# Editing a minibinder against a VapC family ribonuclease

The target is a VapC toxin family PIN domain ribonuclease.

Target sequence: MSIFIDTSAFLAILNKEDHFHQIAKRTWEEVNLSEEYLICSNYVIIETISLLQKRFGIEALRIFENEVRPIIDIIWIDQTIHHAGMVVVLTTNQRKLSLVDCTSFEILRNIHVEKVFTLDSHFSEQGFNIIPELN

Starting binder: MARRARAARGSSPERLASFLLWLDADDEDFTPDSPRFQRLFAGYPREIVRNVRRELRRRRARR

Computed backbone of the complex, before any changes:
Amino acid sequence: MSIFIDTSAFLAILNKEDHFHQIAKRTWEEVNLSEEYLICSNYVIIETISLLQKRFGIEALRIFENEVRPIIDIIWIDQTIHHAGMVVVLTTNQRKLSLVDCTSFEILRNIHVEKVFTLDSHFSEQGFNIIPELN
Amino acid sequence: MARRARAARGSSPERLASFLLWLDADDEDFTPDSPRFQRLFAGYPREIVRNVRRELRRRRARR
């Protein structure tokens, strides 16, 4: 079984000052106990690296690259998924969905995952089953 | 078509344990004898658990 993880979850896990840090780290612990595969796209990876570098500095990036990224199964986005995501970006004017989000949605439509590990409401708005539950 | 790549084979129990220690070491309810610690490390090799316990005790003693 696989759990898709997005950028918002990585940032909440790696920034101990994040409002969602505690719930994100408990969710991470439960996912690792379940032995389910964590997956994301290479676009999520590069977005995560860029934001860690920009916002939190080299220590957070070093932890991500050395301790977290190696255990993530990466789906490498090809031309077909890129184009499908870009069509959605160019045809929607609501909420400025990013290309990273839209390619993630396309991947999620094409594969079966148990849940999406995210703090971004866009994923539940698209009909995906998310963790953690935020009340 | 998107191509899935398996995570690197370097994802060892030692690496996962190191990250869990970094993540949780400062939590008051994460002590070597706690149910939470025992649950998180139940499937880990004994040597790794021993090393994590020793390091956690050392970090908590420094306050």

All structures and binding effects described here are computed predictions, and none has been measured.

## S12Q+R15A+L20F

S12Q+R15A+L20F scores above the starting binder and becomes the template, the running best on which further edits are made.

All three edits sit in the binder's first helix. L20 only grazes target W28 and E29, whereas the larger F20 rests against both. Q12 reaches target P70, which serine did not steadily touch. A15 stays against target E67 but gives up arginine's contact with P70 and its hydrogen bond to the N66 backbone.

The binder also shifts: its L16 meets target W28 and N32, its S18 meets E67, and its S11 leaves I71. An aromatic ring beside a tryptophan is a plausible gain, though no single edit can take the credit.

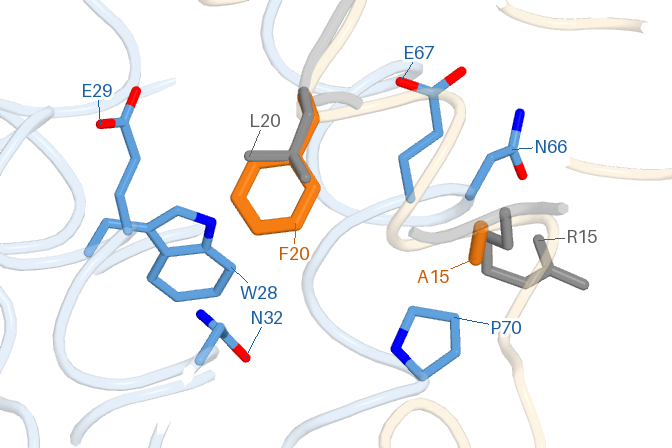
R15A and L20F near target W28, E29, N66, E67 and P70, with old side chains in gray, new ones in orange and target residues in blue. Dashes in these pictures mark polar contacts in a single prediction; some don't hold up in repeat predictions, and the text doesn't count them.

## A15N+W22Y+D24R

With A15N+W22Y+D24R, the design scores far below the template. It has no reliable predicted placement, so only the old contacts offer clues. In the first helix, A15 touches target E67, D24 forms a salt bridge with target K25, and W22 lies against target L14, K16 and I63. Tyrosine may cover that patch less well, and arginine would bring a positive charge near K25.

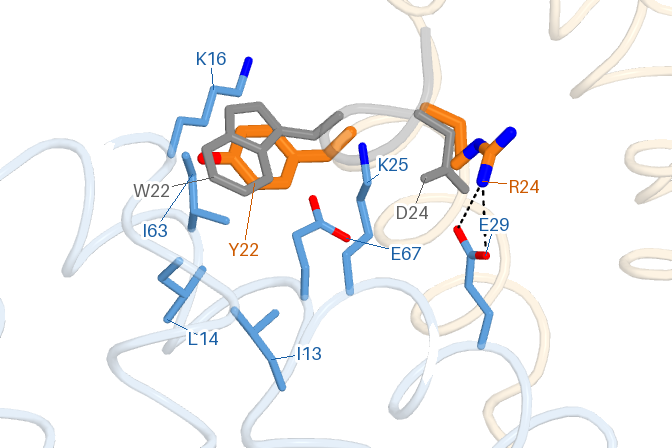
W22Y and D24R with target L14, K16, K25, E29 and I63.

## A8L+D24F+Y44F

A8L+D24F+Y44F scores above the template, and all three edits carry forward.

Binder D24 pairs with target K25 but also sits near the like-charged E29. F24 lies against both, probably trading mixed electrostatics for contact with their side-chain carbons. In the binder's loops, L8 just brushes target D73, and position 44 makes no lasting contact before or after.

Elsewhere, binder L23 gains target I13 and binder R36 settles against E29, while L16 loses target W28 and N32, and F20 loses E29. D24F offers the clearest chemical explanation, but it is not tested alone.

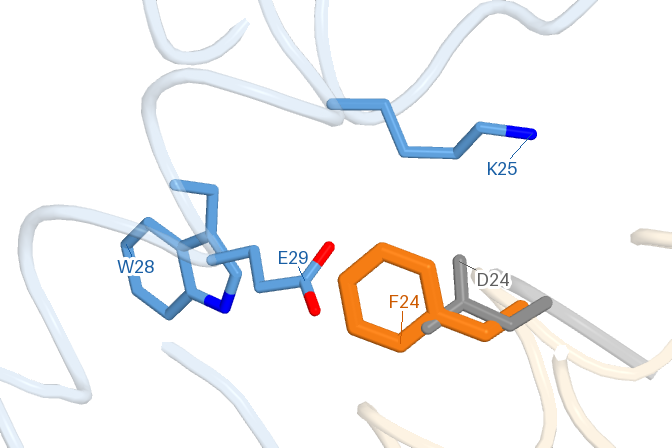
D24F beside target K25, W28 and E29.

## F20R+L23I+L40I

F20R+L23I+L40I lands far below the template, and its position on the target is uncertain. Each edit disturbs a nonpolar side chain at the interface: F20 against target W28 and N32, L23 against target I13, K25 and W28, and the second helix's L40 against target E29 and L33. Arginine puts a charge where a ring was, and isoleucine branches closer to the backbone than leucine. Either kind of change could spoil the fit.

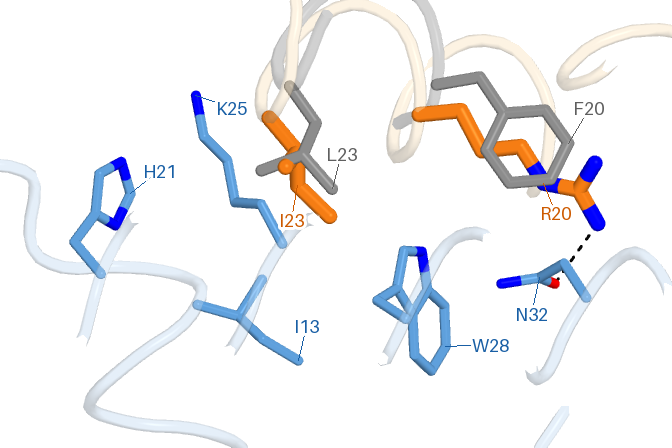
L23I and F20R among target I13, K25, W28 and N32.

## A7R+R9D+Q38E

A7R+R9D+Q38E scores about level with the template, which stays as it is. None of the original residues holds a contact with the target. In the binder's opening loop, R7 now hydrogen-bonds to target N32 and the E36 backbone and leans on Y37, while binder D9 and E38 remain unengaged. The new contacts bring no net predicted benefit.

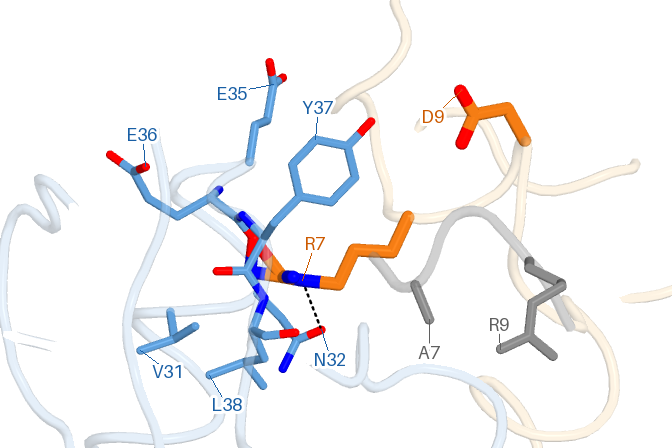
A7R and R9D near target N32, E36 and Y37, with the old binder overlaid on the new pose.

## R3Y+W22D+R39W

The design carrying R3Y+W22D+R39W scores far below the template and yields no trustworthy complex. Binder R3 and R39 only skim the target around L33, whereas W22 covers target L14, K16 and I63. A small, charged aspartate is a poor substitute on that largely nonpolar surface, making W22D the main suspect, although the other edits may contribute.

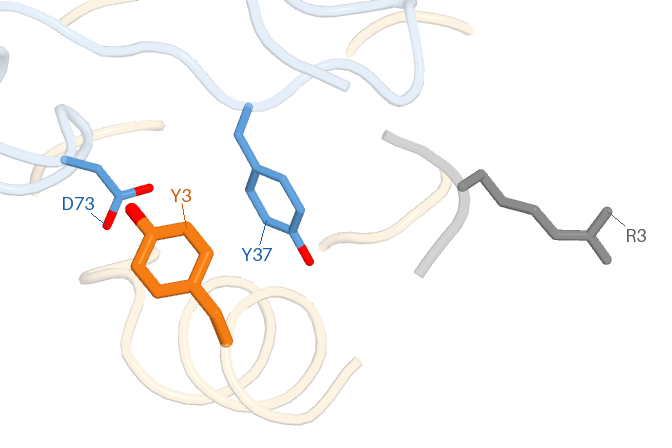
R3Y near target Y37 and D73, with the variant overlaid on the earlier pose.

## L8A+A15S+F20L

L8A+A15S+F20L scores below the template. Back to leucine, binder position 20 keeps target N32 but loses W28, and neighbouring F19 no longer rests on target E67. A8 gives up a faint contact with target D73. S15 keeps target E67 and adds a hydrogen bond to the N66 backbone, which is evidently not enough to compensate. The result fits a preference for phenylalanine at 20 without isolating it.

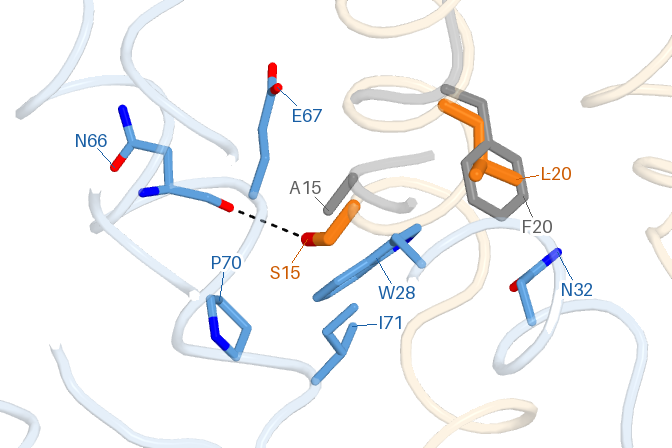
A15S and F20L with target W28, N32, N66 and E67.

## A7R

On its own, A7R roughly ties with the template and is not kept. Where alanine had no stable contact, arginine now only grazes target Y37, and binder Q12 gains a hydrogen bond to the backbone of target P70. R7's earlier hydrogen bonds do not recur, suggesting that it is no firm anchor.

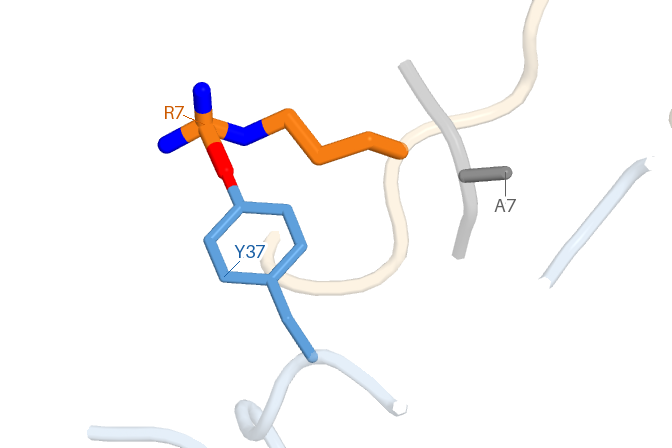
A7R beside target Y37, with the old binder overlaid on the new pose.

## A5V+R6I+R39M

A5V+R6I+R39M comes in below the template. In the opening loop, A5 and R6 lightly touch the target's E35 to Y37 stretch. V5 instead brushes target N32, and I6 loses contact. Binder M39 sits more fully on target L33 than arginine did, and binder R9 gains a hydrogen bond to N32. Losing the loop's light contacts may matter, but the contacts give no clear explanation.

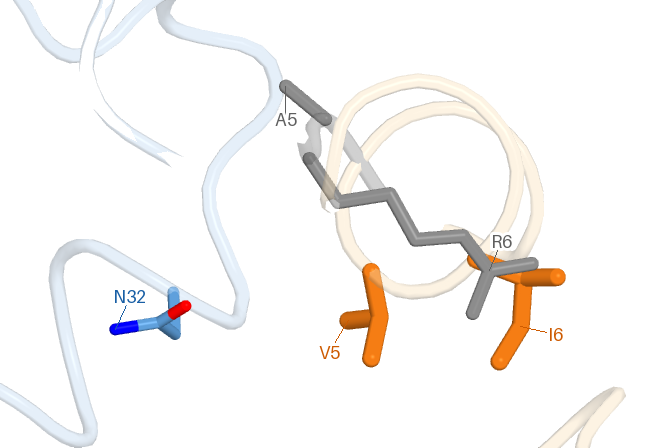
R6I and A5V near target N32, with the old binder overlaid on the new pose.

## A15P+L16A+L23F

A15P+L16A+L23F scores far below the template, with no dependable binding geometry. All three edits alter the first helix's contact face. Proline at 15, opposite target E67, removes a backbone hydrogen-bond donor and may distort the helix. Alanine at 16 shortens the side chain that reaches target I71, and phenylalanine may be too bulky for L23's place among target I13, K25 and W28.

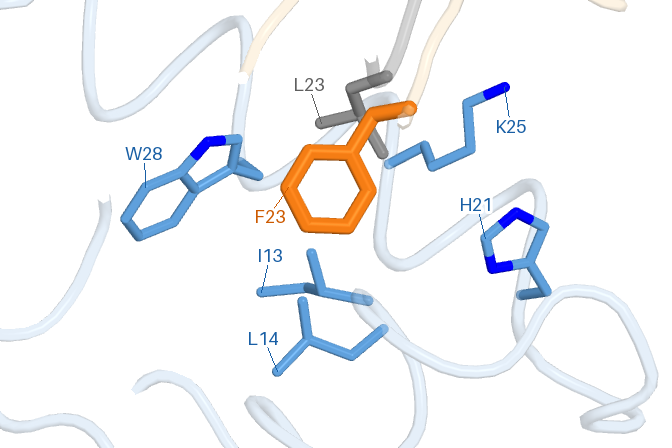
L23F among target I13, L14, H21, K25 and W28.

## E55R

E55R scores about the same as the template and is left behind. This position in the binder's third helix makes no lasting target contact with either charge. Hydrogen bonds appear elsewhere, from the backbones of binder A5 and R6 to target E35 and from R6 to target Y37, without a predicted gain.

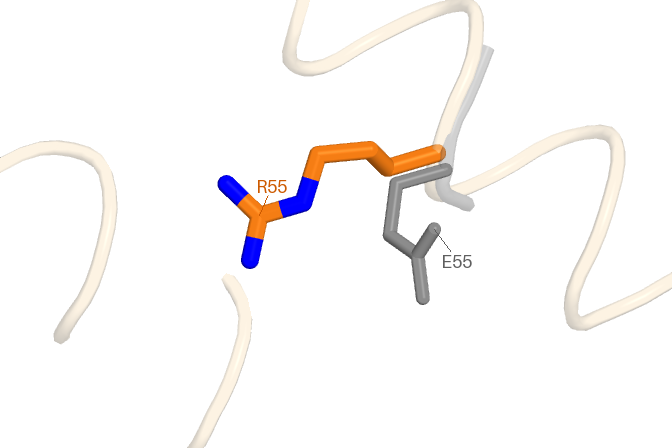
E55R, with no target residue close enough to draw.

## A17Y+W22F+D27E

Together, A17Y+W22F+D27E score far below the template. F22 retains target I63 but loses tryptophan's contacts with L14 and K16, including the hydrogen bond from the binder backbone to K16. In the following loop, E27 keeps the salt bridge to target K25 and adds one to R26. Binder position 17 stays off the interface. The smaller ring at 22 is the likeliest cause, consistent with the designs carrying tyrosine or aspartate there.

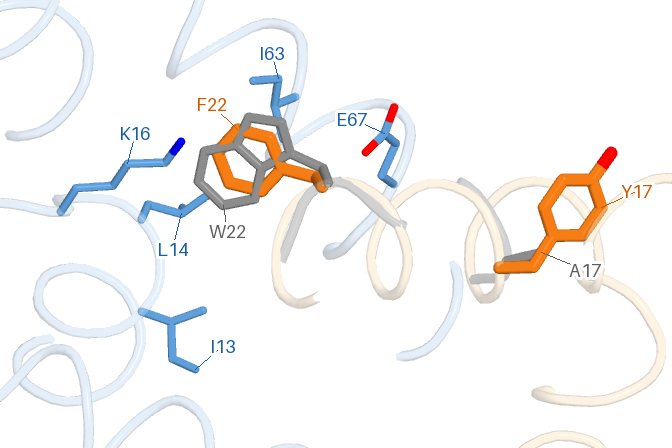
W22F and A17Y with target L14, K16 and I63.

## R6K+L8K+D27R

R6K+L8K+D27R falls far below the template and cannot be placed reliably on the target. Binder R6 and L8 make only glancing contacts, with target E36 and Y37 and with D73 respectively, but D27 forms a salt bridge with target K25. Reversing that charge plausibly turns attraction into repulsion, though the lysines cannot be ruled out.

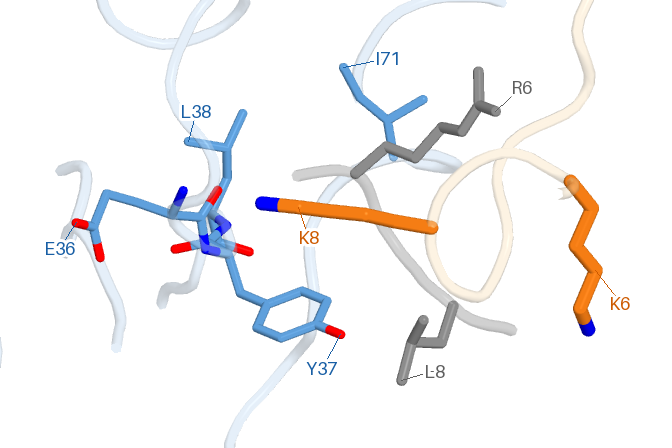
R6K and L8K near target E36, Y37, L38 and I71, with the variant overlaid on the earlier pose.

## R3A

R3A scores on a par with the template and is not adopted. Alanine drops arginine's faint contacts with target L33 and E35, while binder R9 comes to rest on target N32. The long side chain at this loop position appears dispensable.

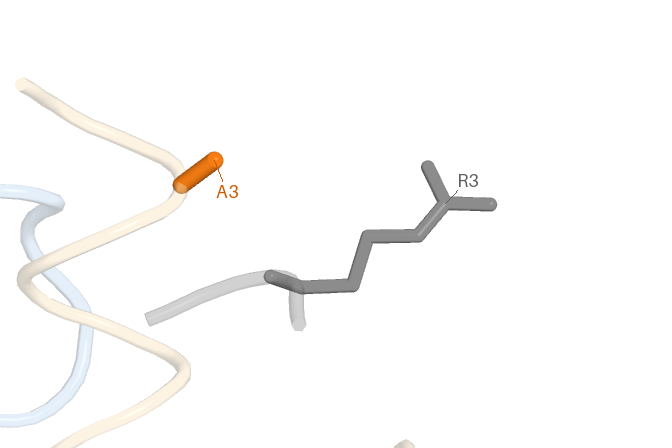
R3A, with the old binder overlaid on the new pose and no target residue near enough to draw.

## P13R

P13R scores above the template and is carried forward. Neither proline nor arginine at this first-helix position steadily touches the target, so the effect seems indirect. The new contacts belong to binder R6, which hydrogen-bonds to target N32, pairs backbone to backbone with E35 and lies against Y37. Replacing a rigid proline near the start of the helix may let the preceding loop settle onto the target.

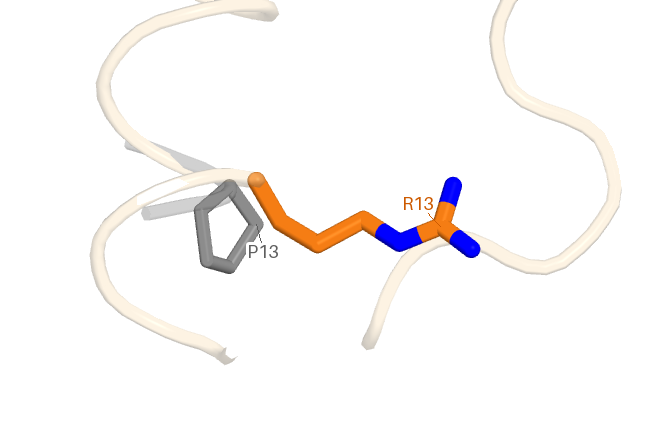
P13R, with no target residue within drawing range.

## Q12Y+F19W+F24D

With Q12Y+F19W+F24D, the design scores far below the new template, and its placement is unresolved. Binder F19 nestles among target I13, L14, W28, I63, E67 and V68, where tryptophan may not fit. Q12Y replaces a residue that hydrogen-bonds to the backbone of target P70. F24D removes the ring from target K25 and E29 and restores a negative charge near the latter.

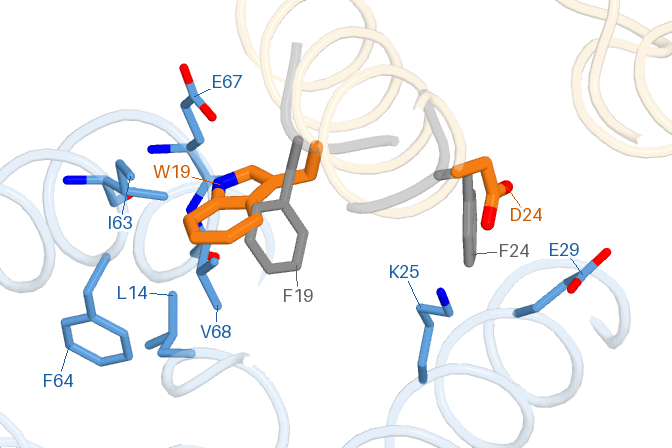
F19W and F24D near target L14, K25, E29, I63 and V68, with the variant overlaid on the earlier pose.

## F19L+F20Y+R39M

F19L+F20Y+R39M scores below the template. L19 keeps target W28, V68 and a backbone hydrogen bond to E67, but no longer reaches I13, L14 or I63, suggesting that it underfills the site. Y20 loses target W28 and only skims N32. Binder L16, L23 and F24 also lose target W28, K25 and E29, respectively. M39 again rests on target L33, without offsetting the losses along the first helix.

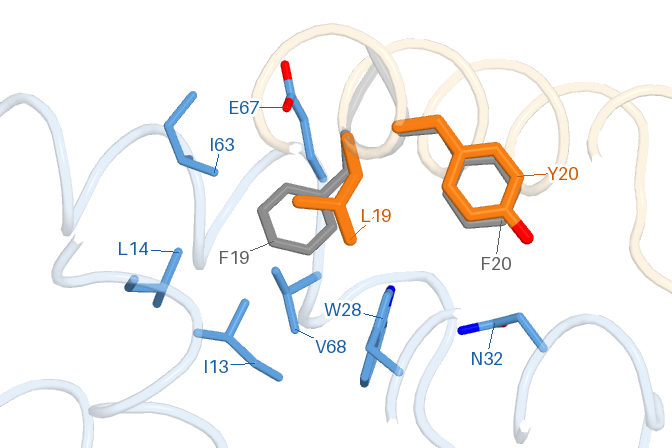
F19L and F20Y among target I13, L14, W28, N32, I63 and V68.

## The final design: A8L+S12Q+P13R+R15A+L20F+D24F+Y44F

The best design is the template that emerges from P13R. It scores far above the starting binder, and its interface is predicted with confidence.

Final binder: MARRARALRGSQREALASFFLWLFADDEDFTPDSPRFQRLFAGFPREIVRNVRRELRRRRARR

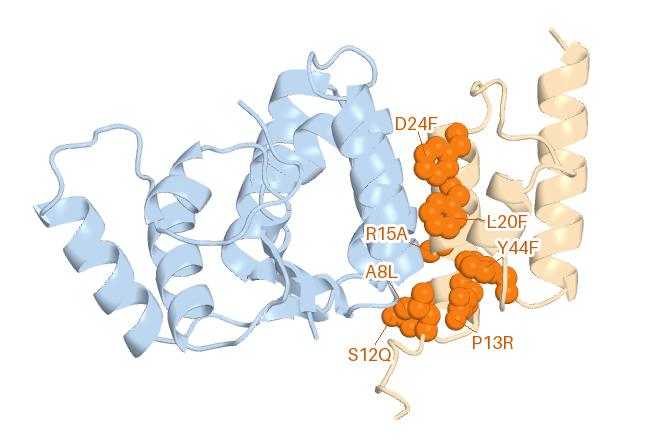
The whole final complex, with the target in pale blue, the binder in pale orange and side chains that differ from the start as orange spheres.

## What this target wants from a binder

The predictions favor a helix with a closely fitted nonpolar face. Binder F19 fills the site lined by target I13, L14, W28, I63 and V68, and W22 spans target L14, K16 and I63. Leucines at 16 and 23 and phenylalanine at 20 gather around target W28, while phenylalanine at 24 lies along target K25 and E29.

Around this core, the favored design pairs an acidic D27 with target K25 and a basic R36 with target E29, and sets L40 against target L33. Binder Q12 and R6 supply hydrogen bonds, with R6 apparently helped by arginine in place of proline at 13.

The predictions argue against shrinking W22, resizing F19, replacing F20, reshaping L23, putting proline at 15, or placing positive charge opposite target K25. These warnings all come from combined edits, so each is an inference. Extra hydrogen bonds at the rim often bring no predicted gain, and every design that replaces F19, F20 or W22 scores below its template.